Edits to a nanobody directed at a carrier domain-containing protein from Nocardioides

The target, a Nocardioides carrier domain-containing protein or one domain of it: MTHEDMTLSEQLLRECAAIPVDTDDGELTAIAIAIHLEESLGCVVPADRLDRDHLVPSVALERTVRELRGES

The starting binder, a nanobody numbered sequentially along its chain: QVQLVESGGGLVQAGGSLRLACIASGRTSDITAVAWFRQAPGKEREFVAAILIRNGNTYYGESVKGRFTISRDNAKNTVYLQMNRLKPEDTAVYFCAALRVYLGDSGGLLIDEFWGQGTQVTVSS

This is the structural model for those sequences.
């Protein structure tokens, strides 16, 4: 049974976690994640969040997604 | 199916400026971002700057913030990197990359990358 209670945040985290790590280039990964977040959330990722430290580790990505969505 | 050509590299004195161009041809309508990277001999490739095509947002690596500006000329399918106040540490081969980012069949993000050949920038002291 497909479960409808998966939040948009959980879906975005799953989608981004499956991205192939291309040659350990965390900056490419961060750019791809930022594009996807902007398209999915209709937002702008702030320049001070567009880096591997905020977008690539799973805990950091989760925090960034919450901030973009206005969640605490 | 996308070809990129960089130009504008060369030799410049520290404190000087150069403007690089990344000219795209082929099937460019699906490109979601253009980025500049650089690689000095014996070092890993380093992110320099990116521009997101849909909204025009720009992003910069820490080592170049305030000195480099990425911009886009839609009429020419060209992305520029204006490099000011150049330092010897900026010496590298500069590559542009075009990225297409999309969801794959498995529901995960995929990246298609298209890279230029690179252009040498040498900053002398």
């Amino acid at each position: 049974m497909t479960h409808e209670d998966m939040t948009l945040s959980e879906q975005l985290l799953r989608e981004c976690a499956a991205i192939p790590v291309d040659t350990d280039d965390g900056e490419l990964t961060a750019i791809a994640i930022a594009i996807h977040l902007e398209e999915s959330l209709g937002c702008v990722v702030p320049a001070d969040r567009l880096d591997r430290d905020h977008l690539v580790p799973s805990v950091a990505l989760e925090r960034t997604v919450r901030e973009l969505r206005g969640e605490s | 199916q996308v070809q990129l050509v960089e130009s504008g590299g060369g030799l410049v004195q520290a404190g000087g400026s150069l403007r690089l161009a990344c000219i795209a041809s082929g099937r460019t309508s699906d490109i979601t971002a253009v980025a500049w990277f650089r690689q000095a001999p014996g070092k890993e490739r380093e992110f320099v700057a990116a521009i997101l095509i849909r909204n025009g947002n720009t992003y910069y690596g820490e080592s170049v913030k305030g000195r480099f500006t990425i911009s886009r000329d839609n009429a020419k399918n060209t992305v520029y990197l204006q490099m000011n106040r150049l330092k010897p540490e900026d010496t590298a081969v500069y590559f542009c990359a075009a990225l297409r980012v999309y969801l794959g069949d498995s529901g995960g993000l995929l990246i298609d990358e298209f890279w230029g050949q690179g252009t040498q920038v040498t900053v002398s002291s």

All structures and binding changes described here are computational predictions, not experimental observations.

Under Thr32→Gly in CDR1, the binder's predicted affinity moves upward. The threonine rests against Ile35 in a target helix, which the glycine only grazes. Reduced contact does not itself explain the gain, though a branched side chain may sit awkwardly here. This mutant becomes the reference.

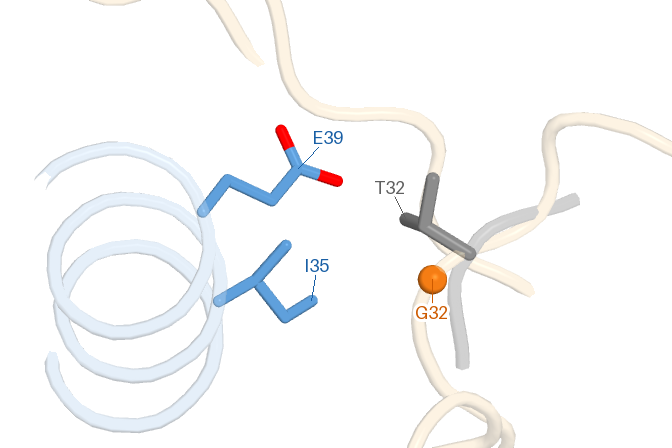
Thr32→Gly beside target Ile35 and Glu39, with the old side chain gray, the new one orange and target residues blue. In every panel, a dashed line is a polar contact in that particular model; some don't hold up in repeat predictions, and the text doesn't count them.

If the binder is given Val101→Phe and Leu103→His in CDR3, it is expected to bind the target worse. Phe101 keeps the valine's contacts with target Ala32 and Ile35, but His103 finds no stable partner where the leucine lay against target Glu15 and His36. Binder Leu109 also loses its backbone hydrogen bond to Glu15. The loop may be less well seated, through either edit, and the reference stands.

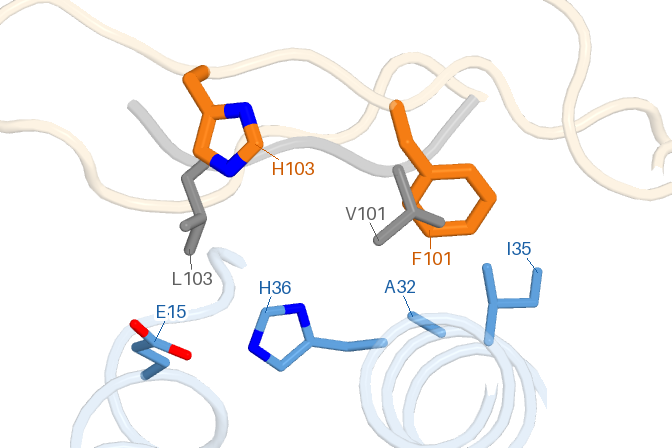
Val101→Phe and Leu103→His with target Glu15, Ala32, Ile35 and His36.

If the binder takes on Leu52→Val in CDR2 and Gly107→Arg in CDR3, its modelled engagement with the target is preserved. Position 52 trades one hydrophobic partner for another, target Leu50 for Ile35. Arg107 forms a salt bridge with target Glu15, which the glycine hardly reaches, but competition from water may limit its value. Neither edit is kept.

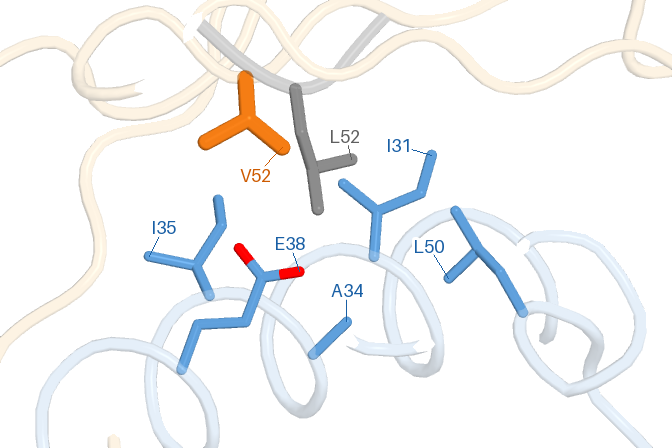
Leu52→Val with target Ile31, Ala34, Ile35, Glu38 and Leu50.

Adding Arg54→Gln and Asn55→Leu to CDR2 is predicted to make binding no different. Arg54's hydrogen bonds to the target backbone at Glu38 and Cys43 give way to packing on Glu39. Leu55 lies against target Glu38, Cys43 and Val44 but cannot keep the asparagine's hydrogen bond to Glu38, which binder Asn57 now engages. Gains and losses plausibly cancel, and the reference is unchanged.

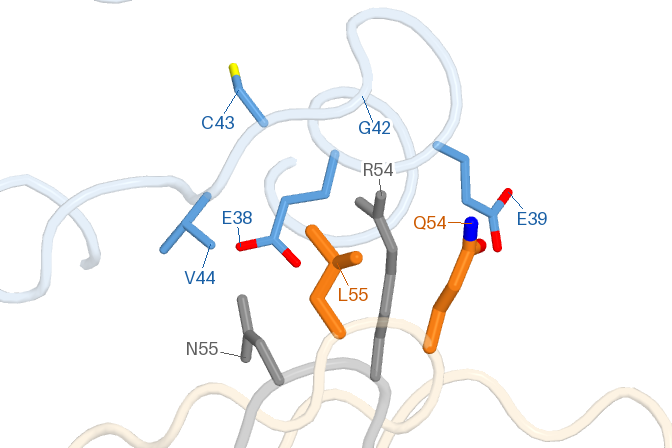
Arg54→Gln and Asn55→Leu with target Glu38, Glu39, Gly42, Cys43 and Val44.

If Ala33→Trp in CDR1 and Gly108→Phe in CDR3 are made, the binder is predicted to bind the target far worse. In the reference, Ala33 sits against target Ile35, and Gly108 skims target Glu15 and Ala18. The mutant cannot be placed reliably on the target, so its contacts are unknown. Either ring could crowd the interface, and both edits are dropped.

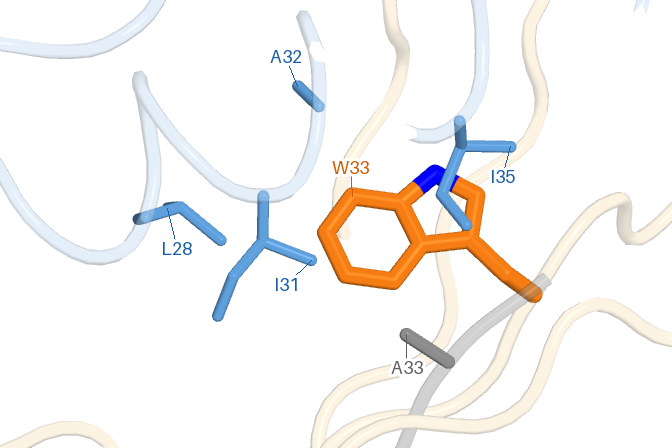
Ala33→Trp with target Leu28, Ile31, Ala32 and Ile35.

With Ala33→Lys and, in CDR3, Glu113→Val, the mutant's computed engagement with the target fades sharply. The original residues touch target Ile35 and Leu28, respectively, and again no dependable complex emerges. Lysine, like tryptophan, may be too large for the alanine's hydrophobic niche, although neither is tried alone. The reference stays.

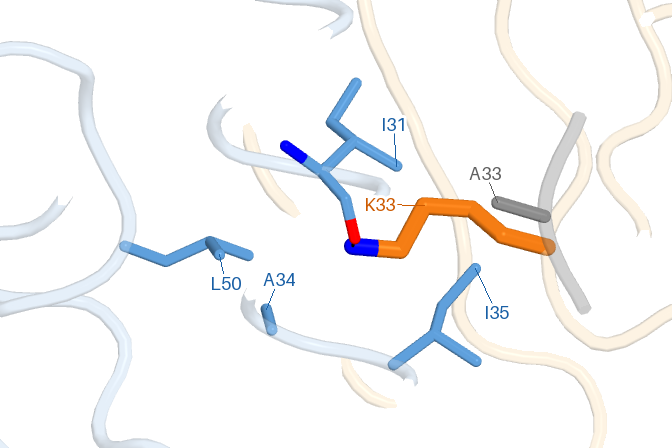
Ala33→Lys with target Ile31, Ala34, Ile35 and Leu50.

Under Gly32→Ser, the modelled affinity hardly moves. Serine makes fuller contact with target Ile35 than glycine does, while neighboring binder Ala33 loses its own. The contact seems merely to pass between two small residues, and glycine is retained.

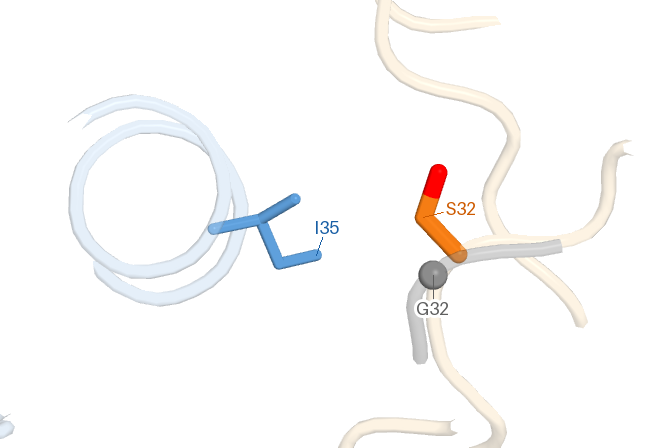
Gly32→Ser beside target Ile35.

Given Ala35→Pro in CDR1 and Leu52→Ala, the binder is expected to bind the target no differently. Proline turns a marginal contact with target Ile31 into steady packing, whereas Ala52 gives up target Leu50 and only brushes Ile35 and Glu38. Binder Asn57 gains a hydrogen bond to Glu38 and binder Leu110 meets target Pro20, but framework Phe47 leaves target Glu27. These shifts appear to balance, and neither edit is adopted.

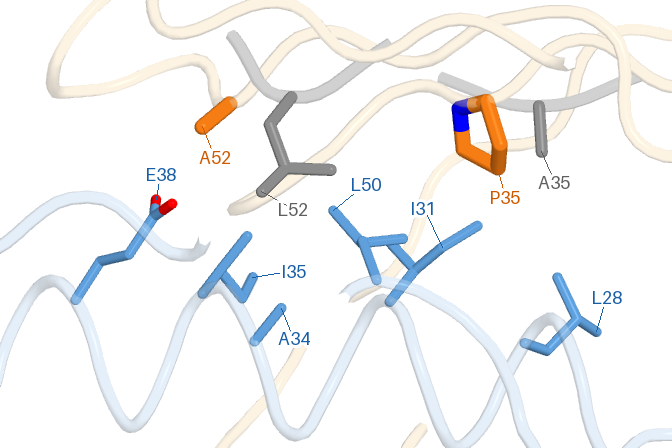
Ala35→Pro and Leu52→Ala with target Leu28, Ile31, Ala34, Ile35, Glu38 and Leu50.

If the binder takes on Asn57→Gln in CDR2 and Leu109→Ala in CDR3, its predicted engagement is enhanced. The longer Gln57 keeps the hydrogen bond to the backbone of target Val45 and adds packing on Val44 and Leu50 in the same loop region. Ala109 loses target Cys16 but retains Ile19, His36 and the backbone bond to Glu15. The added packing may help, though the edits' shares cannot be separated. This mutant is the new reference.

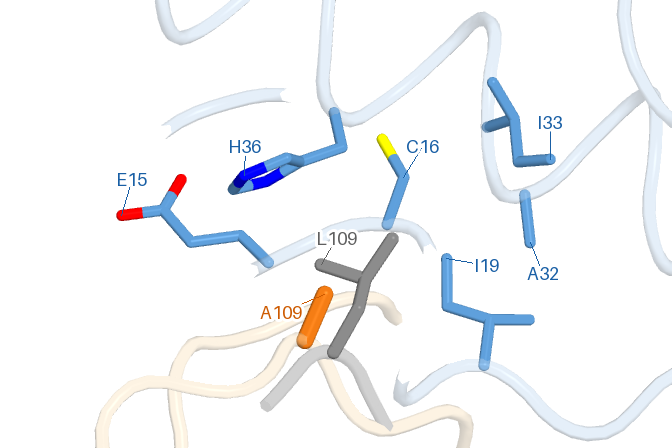
Leu109→Ala with target Glu15, Cys16, Ile19, Ala32, Ile33 and His36.

Adding Leu103→Phe makes computed binding much weaker. The ring still meets target His36 but loses Glu15. Binder Ala33, Gln57 and Tyr59 also part from target Ile35, Leu50 and Ile31, respectively, although binder Leu52 gains Leu50. Such distant changes suggest that the bulkier residue shifts the whole binder. The edit is discarded.

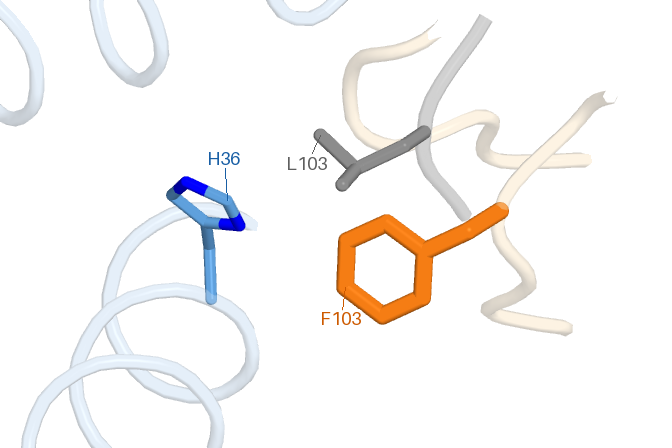
Leu103→Phe beside target His36, with the previous binder laid onto the new pose.

If Leu103→Ala is made, the binder is expected to bind far worse. Alanine holds neither target Glu15 nor His36, and binder Ala109 loses its backbone bond to Glu15. Binder Gln57 and Tyr59 again shed packing, and binder Glu113 comes near the similarly charged target Asp22. Histidine, phenylalanine and alanine all forfeit the Glu15 contact, suggesting that leucine's size and shape brace this loop. Leucine stays.

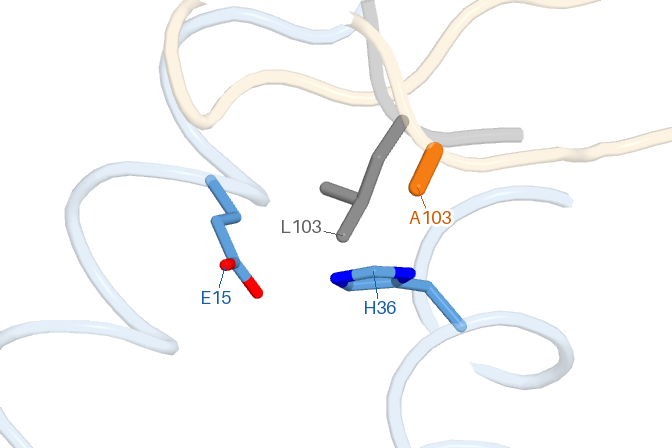
Leu103→Ala with target Glu15 and His36.

With Tyr59→Phe in CDR2 and Gly108→Ile, the mutant's modelled engagement remains steady. Phe59 covers target Ile31 and Leu50 as the tyrosine does, so the ring seems to matter more than the hydroxyl. Ile108 makes a firmer contact with target Ala18 than glycine, with no evident net benefit. The reference is unchanged.

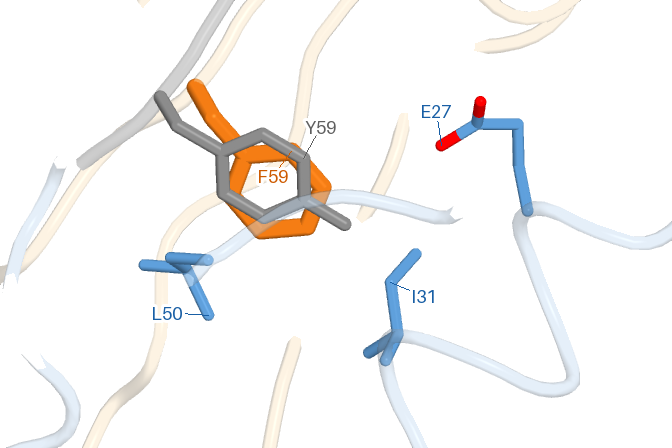
Tyr59→Phe with target Glu27, Ile31 and Leu50.

Under Leu52→Phe, predicted affinity stays about level. The leucine only grazes target Ala34 and Glu38, whereas the ring reaches Ile31, Ala34, Ile35 and Leu50. Binder Leu99 and Glu113 gain packing too, but binder Ala50 and Tyr59 lose Ile31, and Gln57 loses Leu50. The ring apparently takes over surface its neighbors already covered, and it is not carried forward.

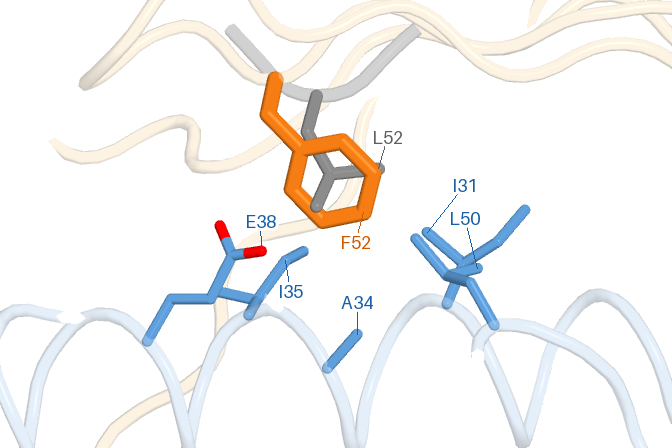
Leu52→Phe with target Ile31, Ala34, Ile35, Glu38 and Leu50.

If the binder is given Ala109→Arg, it is predicted to bind the target worse. Arginine forms a hydrogen bond with target His36 and a salt bridge with Glu39, but surrenders Ile19 and the backbone bond to Glu15. Binder Ala33, Tyr59 and Val101 lose hydrophobic contacts, while binder Glu113 bonds to the backbone of target Asp22. The new polar pairings seem poor compensation for the close fit that alanine or leucine allows, so alanine is kept.

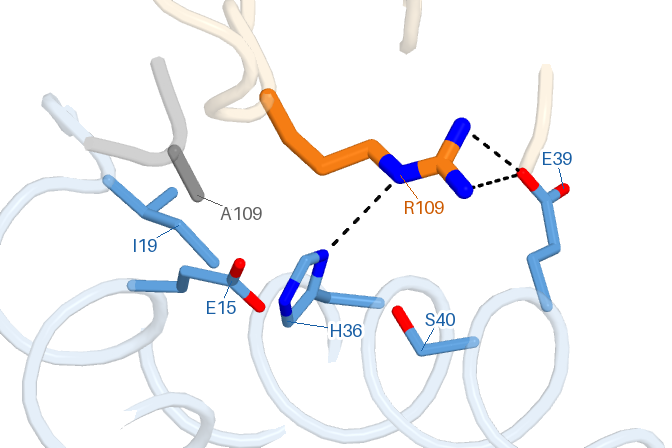
Ala109→Arg with target Glu15, Ile19, His36, Glu39 and Ser40.

If the binder takes on Leu99→Asn and Val101→Ile in CDR3, its engagement is expected to be severely impaired. In the reference, Leu99 covers target Leu28 and Ile31, and Val101 covers Ala32, Ile35 and His36, all on one helix. The mutant yields no trustworthy pose. A polar amide would suit this greasy face poorly, but crowding by isoleucine could also contribute. Neither edit is kept.

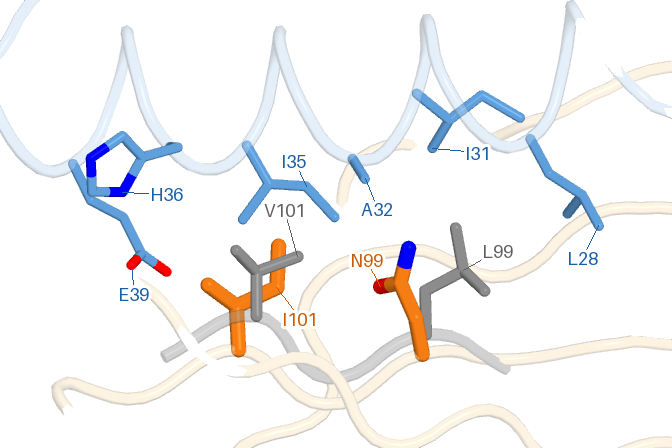
Leu99→Asn and Val101→Ile, laid onto the earlier design's pose, with target Leu28, Ile31, Ala32, Ile35 and His36.

Adding Asn55→Ser and, in CDR3, Ile111→Met makes modelled binding tighter. Serine preserves the hydrogen bond to target Glu38 and adds contact with Val44. Methionine keeps target Ala32 while exchanging Ile19 for Leu28, and binder Leu52 regains target Leu50. A compact polar residue and a flexible hydrophobic one may each fit better, but their effects are not isolated. This mutant becomes the reference.

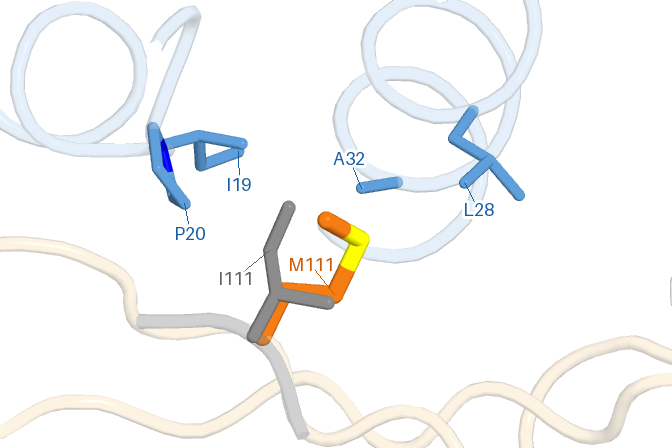
Ile111→Met with target Ile19, Pro20, Leu28 and Ala32.

If Thr28→Ile in CDR1 and Gly104→Ser in CDR3 are made, the binder is predicted to bind about equally well. Neither position touches the target consistently before or after, which probably explains the indifference. The reference stands.

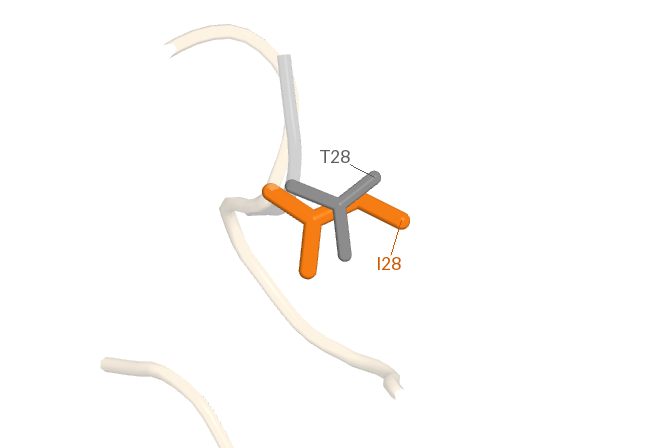
Thr28→Ile, with no target residue near enough to be drawn.

The best design overall carries Thr32→Gly, Asn55→Ser, Asn57→Gln, Leu109→Ala and Ile111→Met. Its interface is modelled with confidence, and it is predicted to bind far better than the starting binder.

Its sequence: QVQLVESGGGLVQAGGSLRLACIASGRTSDIGAVAWFRQAPGKEREFVAAILIRSGQTYYGESVKGRFTISRDNAKNTVYLQMNRLKPEDTAVYFCAALRVYLGDSGGALMDEFWGQGTQVTVSS

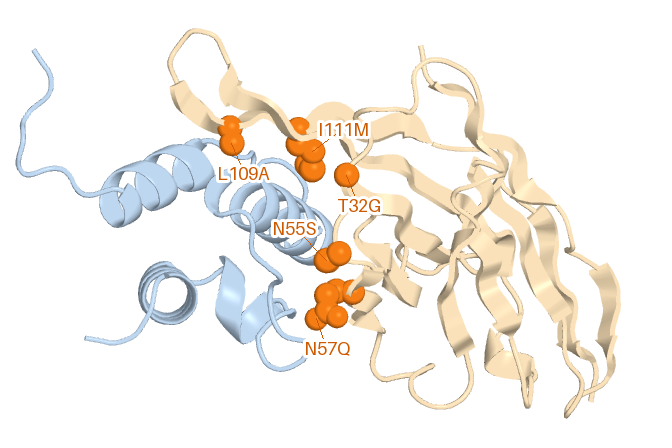
The final complex, with the target pale blue, the binder pale orange and side chains that differ from the start as orange spheres.

The predictions favor a close hydrophobic fit over the target helix bearing Leu28, Ile31, Ala32, Ile35 and His36. The binder supplies it with framework Phe37 and Phe47, a small Ala33, and aliphatic Leu99, Val101 and Met111, with glycine or serine preferred to threonine at 32. The clearest preference is for leucine at binder 103, against target Glu15 and His36, together with a nonpolar residue at 109 that preserves the backbone bond to Glu15. In CDR2, the favored arrangement has Ser55 hydrogen bonding to target Glu38, Arg54 and Gln57 bonding to the target backbone at Cys43 and Val45, and an aromatic ring at 59 over target Ile31 and Leu50. Binder position 52 tolerates hydrophobic residues of several sizes.

The predictions argue against phenylalanine or alanine at binder 103 and arginine at 109. Less certainly, because those edits come in pairs, they disfavor histidine at 103, large residues at 33, a polar residue at 99 and anything bigger than valine at 101. Although the target is acidic, neither mutant that adds a salt bridge improves predicted binding, so preserving the packing and backbone hydrogen bonds appears to matter more than adding positive charge.